Researcher: The surface this nanobody covers is a stretch of loops near the N-terminus of a pentapeptide repeat-containing protein from Alphaproteobacteria.

Target: MHTIAKHHEEVLDLSGAFIRRTNLDGANLAKANLTGADCTNVSFRGANFSGAILDGTILRGADLSDAIGLDKAQLSKAIIDKSTVLPNYLR

Starting binder: QVQLVESGGGLVQAGGSLRLSCAASGFTVRDYLMAWYRQAPGKEREWVAAIINDDGATKYADSVKGRFTISRDNAKNTVYLQMNSLKPEDTAVYYCYVFSPGNYWGQGTQVTVSA

The two are predicted to dock like this:
Amino acid sequence: MHTIAKHHEEVLDLSGAFIRRTNLDGANLAKANLTGADCTNVSFRGANFSGAILDGTILRGADLSDAIGLDKAQLSKAIIDKSTVLPNYLR
Amino acid sequence: QVQLVESGGGLVQAGGSLRLSCAASGFTVRDYLMAWYRQAPGKEREWVAAIINDDGATKYADSVKGRFTISRDNAKNTVYLQMNSLKPEDTAVYYCYVFSPGNYWGQGTQVTVSA
């Protein structure tokens, strides 16, 4: 079957944004575009990343404890280091 | 206790303008990522605009770019959405949202744009 056009859902676009001073614990970031966003040292404890785009997202020092819906494929495209705290299910 | 109260909605003719206000209490608007979302009848809630913490950088959904402006007044602890060149497709309940901590929403304000 052909799909001529897809319904475009407007989703949060934080691409390239500078987010270093924000606490995002529990935040609903489902489907959000975080491409290239600078999230250095941001707390995301319990935040929902289901379907979020993390391509080039800077997560150095970020706290992803208990994050929901995060997977290895998303993280493989992000910039993480030893200071990034990962949820237990991805360690 | 976090509270968000939207106001400024109403009935307006296509091509008209409205300014929505989101008065916040229990936190300082300057310190948090804040956004406007909207929900039309029978549709999912969709993102409209965001204002990023103390530098005031703004982001917009493609459907509203050039027509809507998000801003804040830190002295009044209030976030605004200026809506110009309104179209019938902008008809929705508009919700103010703070991302952290805990996903707080306002109760919404109805915007109805007549042809």

Modeller: Those loops mix hydrophobic and charged side chains. Every structure and outcome here is a computational prediction about the interface, not a measurement. Residues are numbered sequentially along each chain, without an antibody scheme.

Researcher: What does Leu33Phe do in the binder's CDR1?

Modeller: Leu33 rests against target Leu14 and Leu24. The edit is predicted to be very harmful. Phenylalanine keeps both partners and reaches target Ile19, so lost contacts are not the explanation; the ring may be too bulky.

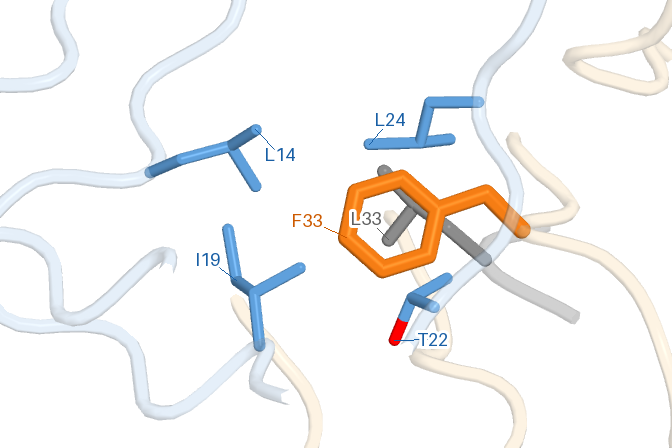
Leu33Phe, with the old side chain gray, the new one orange, and target Leu14, Ile19 and Leu24 blue. The close-ups each come from a single predicted structure, whose polar contacts are dashed; the text follows the consensus of the predictions, so the two can differ.

Researcher: And Ser100Asp, in CDR3?

Modeller: Ser100 touches target Leu24 and hydrogen-bonds to the backbone of target Asp25. Predicted binding is much weaker. No reliable pose emerges, but repulsion from Asp25 is plausible.

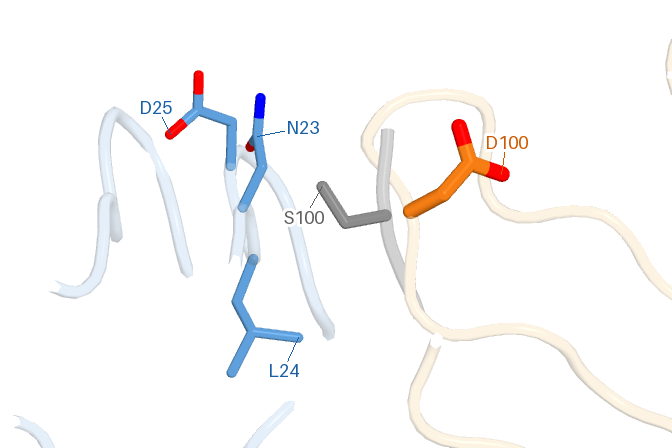
Ser100Asp beside target Asn23, Leu24 and Asp25.

Researcher: What about Asn53Asp, in CDR2?

Modeller: Asn53 only grazes target Phe18, Arg21 and Thr22. The edit is predicted to be harmless. Aspartate hydrogen-bonds to Thr22, apparently without net benefit, and the starting sequence remains the best design so far.

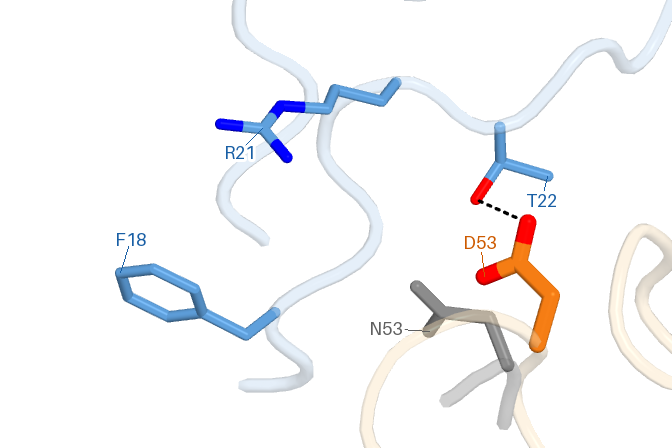
Asn53Asp with target Phe18, Arg21 and Thr22.

Researcher: How does Phe99Tyr fare in CDR3?

Modeller: Phe99 lies against target Leu12 and Ala27. The modelled interaction gets stronger, and Tyr99 is carried forward. Tyrosine keeps only the Leu12 contact, which doesn't explain the gain. Its hydroxyl may suit a partly polar setting.

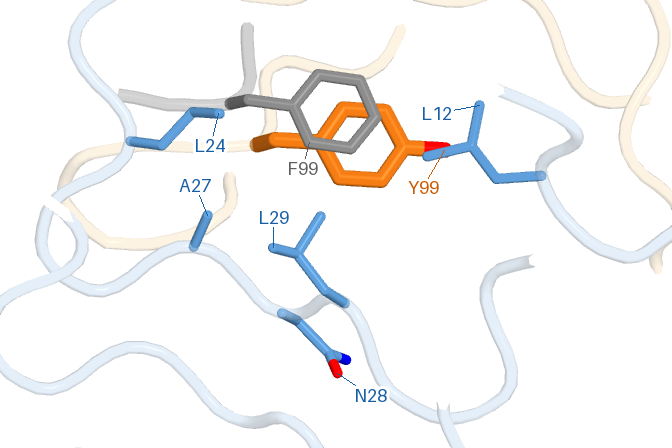
Phe99Tyr with target Leu12, Ala27 and Asn28.

Researcher: And Asn103Asp, in the same loop?

Modeller: Asn103 hydrogen-bonds to the target backbone at Gly26 and Asn28 and touches Ala27 between them. The edit is expected to reduce affinity. Aspartate holds no lasting contact, perhaps because it trades a hydrogen-bond donor for a negative charge.

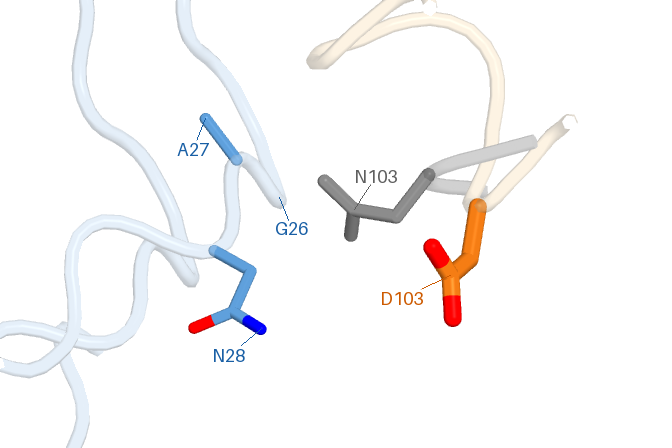
Asn103Asp with target Gly26, Ala27 and Asn28.

Researcher: What happens with Tyr99Thr?

Modeller: Tyr99 leans on target Leu12. This design is expected to be a weaker binder. Threonine touches target Ala27 and hydrogen-bonds to the backbone of target Asn28, but it leaves Leu12, and binder Asn103 loses Ala27. A short side chain probably cannot match the ring's reach.

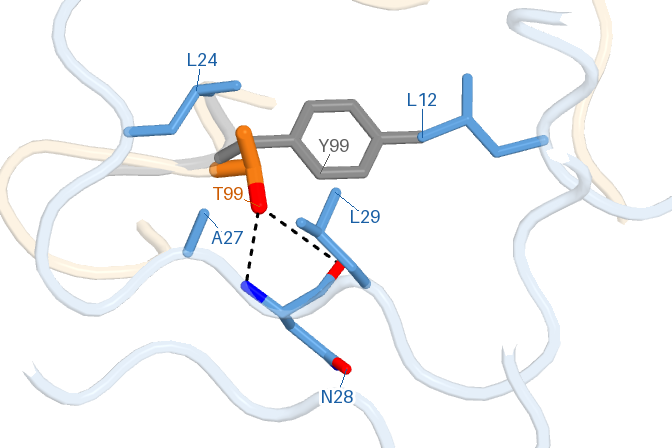
Tyr99Thr with target Leu12, Ala27 and Asn28.

Researcher: And Leu33Arg?

Modeller: Leu33 contacts target Leu14 and Leu24. The modelled interaction gets far weaker. The complex cannot be placed with confidence; a long, charged side chain likely suits this hydrophobic patch poorly.

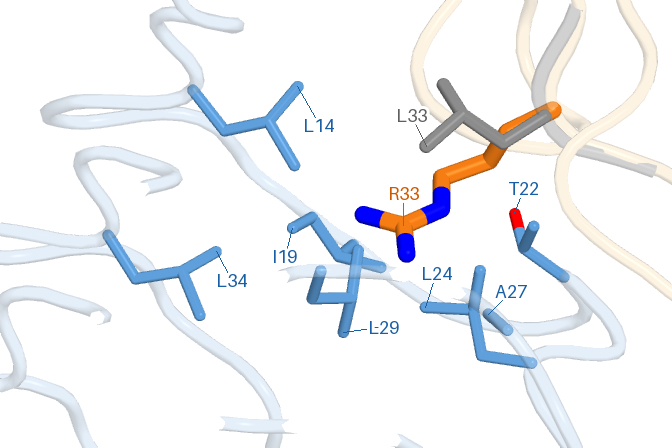
Leu33Arg laid onto the earlier design's pose, with target Leu14, Ile19 and Leu24.

Researcher: What about Ser100Thr?

Modeller: Ser100 still meets target Leu24 and the backbone of target Asp25. Predicted binding is about unchanged, so serine stays. Threonine merely brushes target Asp25 and Gly26. Binder Pro101 gains contact with Gly26, while binder Asn103 loses its hydrogen bonds and packing. The loop seems able to trade these contacts, so charge may be what matters in Asn103Asp.

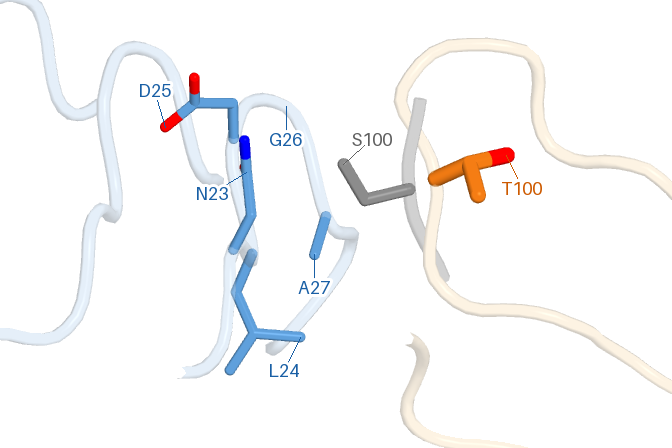
Ser100Thr with target Leu24, Asp25 and Gly26.

Researcher: And Ser100Asp, now alongside Tyr99?

Modeller: Serine's partners are again target Leu24 and Asp25. The edit is expected to reduce affinity sharply. Aspartate only skims those two and target Asn23. Since threonine gives up serine's contacts at no predicted cost, the likelier culprit is negative charge beside Asp25.

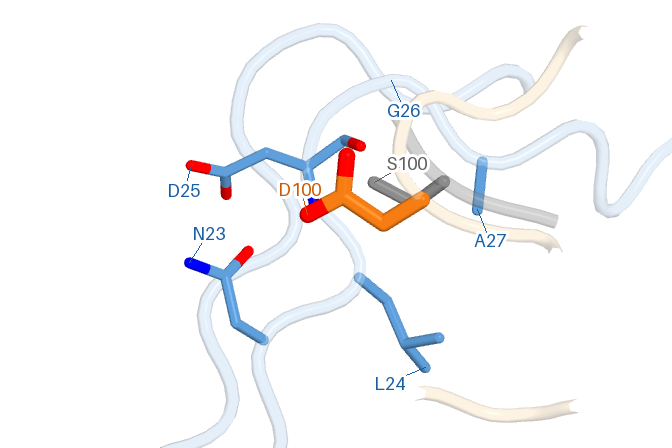
Ser100Asp with target Asn23 through Ala27.

Researcher: What does Asn53Gly do?

Modeller: In the best design so far, Asn53 hydrogen-bonds to the target backbone at Phe18 and Arg20. The edit is predicted to be helpful, and it is kept. Glycine just grazes target Thr22, but contacts shift in CDR3. Binder Tyr99 gains target Ala27 and Asn28, and binder Pro101 gains target Asp25, while binder Ser100 loses its contacts and binder Asn103 leaves Ala27. Glycine's flexibility may let the nanobody settle differently.

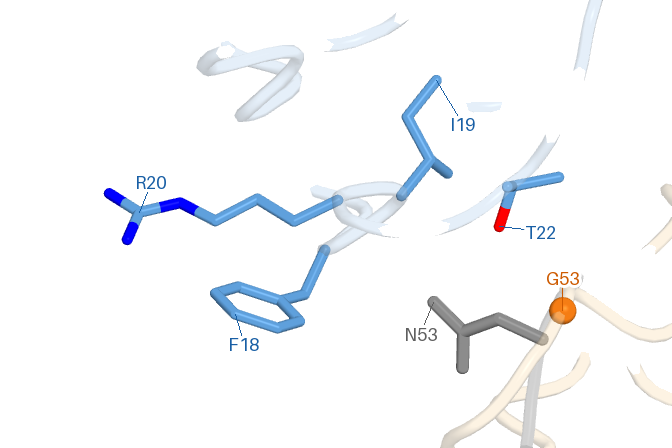
Asn53Gly with target Phe18, Arg20 and Thr22.

Researcher: How about Tyr99Val?

Modeller: Tyr99 now spans target Leu12, Ala27, Asn28 and Leu29. Predicted binding is far weaker. Valine touches target Leu24 and keeps only Ala27, suggesting that hydrophobicity cannot replace a broad ring.

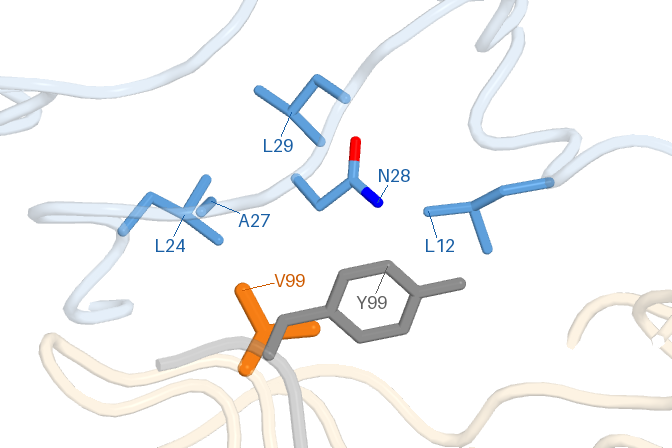
Tyr99Val with target Leu12, Leu24, Ala27 and Leu29.

Researcher: And Asp55Leu, in CDR2?

Modeller: Asp55 hardly reaches target Phe18. The edit is expected to enhance affinity and joins the best design so far. Leucine settles against Phe18, whose nonpolar ring probably prefers a hydrocarbon neighbor to a carboxylate.

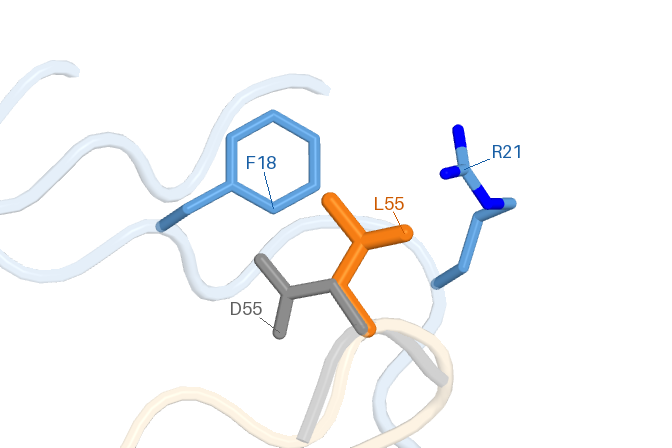
Asp55Leu with target Phe18 and Arg21.

Researcher: What about Asp31Tyr, in CDR1?

Modeller: Asp31 shares a backbone-to-backbone hydrogen bond with target Asn23. The modelled interaction gets weaker. That bond survives, but binder Tyr99 loses target Leu29 and binder Pro101 loses target Asp25. The larger residue may disturb CDR3 indirectly.

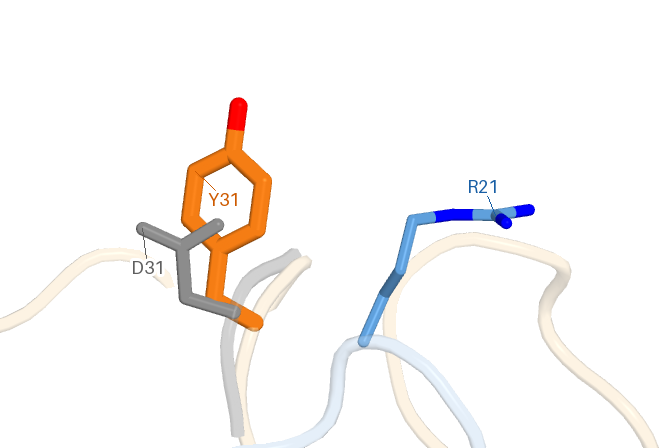
Asp31Tyr with target Arg21.

Researcher: How does Leu33Trp fare?

Modeller: Leu33 still sits against target Leu14 and Leu24. This design is expected to be a much weaker binder. It yields no dependable pose, but together with phenylalanine and arginine it suggests little room for anything larger than leucine.

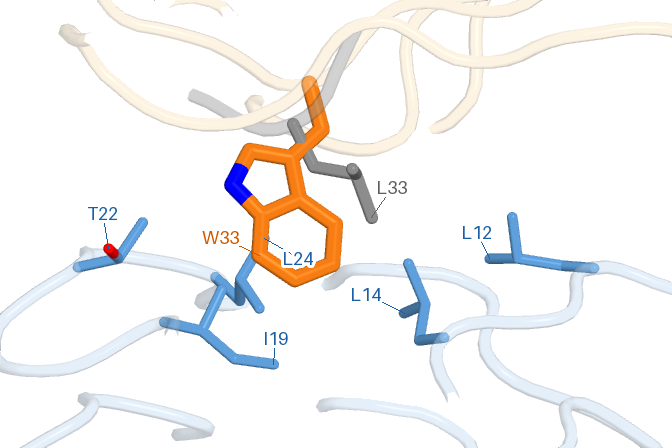
Leu33Trp with target Leu14, Ile19 and Leu24.

Researcher: And Leu55Gly?

Modeller: Leu55 rests on target Phe18. The edit is predicted to be harmful. Glycine makes no consistent target contact, which suggests that leucine contributes through its packing, beyond simply replacing a charge.

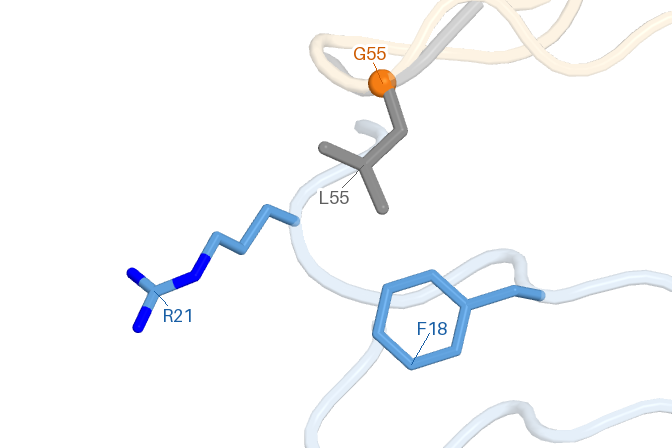
Leu55Gly with target Phe18 and Arg21.

Researcher: What does Tyr99Arg do?

Modeller: Tyr99 covers target Leu12, Ala27, Asn28 and Leu29. The edit is expected to reduce affinity greatly. The resulting pose is uncertain; a flexible, charged chain is probably a poor substitute for a ring on this largely nonpolar surface.

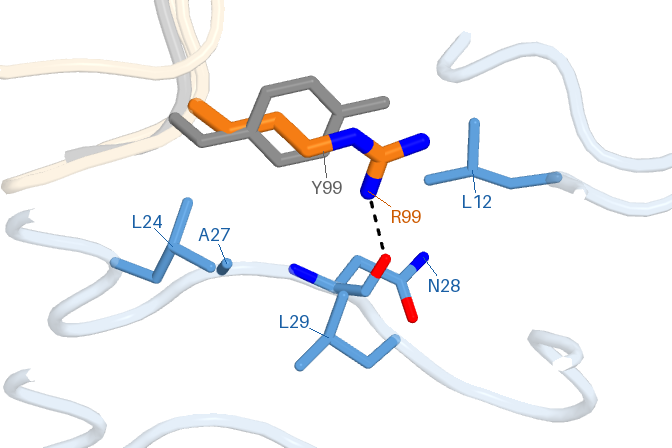
Tyr99Arg with target Leu12, Ala27, Asn28 and Leu29.

Researcher: Which design is best overall?

Modeller: The one carrying Asn53Gly, Asp55Leu and Phe99Tyr. Its interface is confidently modelled, and its predicted binding is far stronger than the starting design's.

Final binder: QVQLVESGGGLVQAGGSLRLSCAASGFTVRDYLMAWYRQAPGKEREWVAAIIGDLGATKYADSVKGRFTISRDNAKNTVYLQMNSLKPEDTAVYYCYVYSPGNYWGQGTQVTVSA

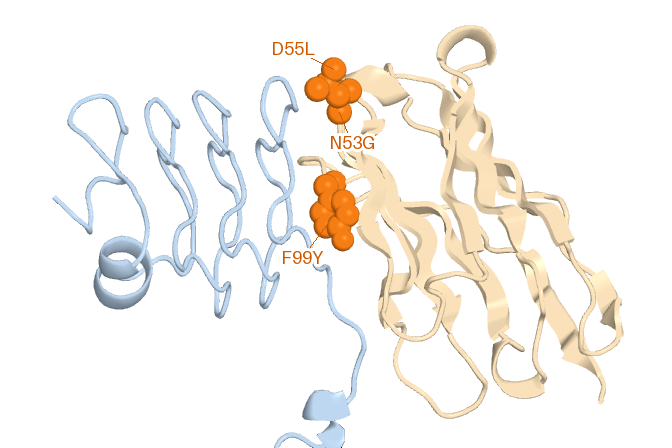
The final complex, with the target pale blue, the binder pale orange, and side chains that differ from the start as orange spheres.

Researcher: So what does this target want from a binder?

Modeller: The predictions favor well-fitted side chains on its hydrophobic patches: leucine at binder position 33 against target Leu14 and Leu24, leucine at 55 against target Phe18, and tyrosine at 99 across target Leu12 and Ala27 to Leu29. They also favor glycine at 53, possibly for flexibility.

Unedited binder residues complete the modelled interface, though their importance is untested. Trp47 lies along target Glu10 to Asp13, Ile52 and Lys59 meet target Leu14, and Asp54 forms a salt bridge with target Arg21.

On the binder, the predictions disfavor larger residues at 33, short or charged ones at 99, tyrosine at 31, glycine at 55, and aspartate at 100 or 103, in the loop facing target Asp25.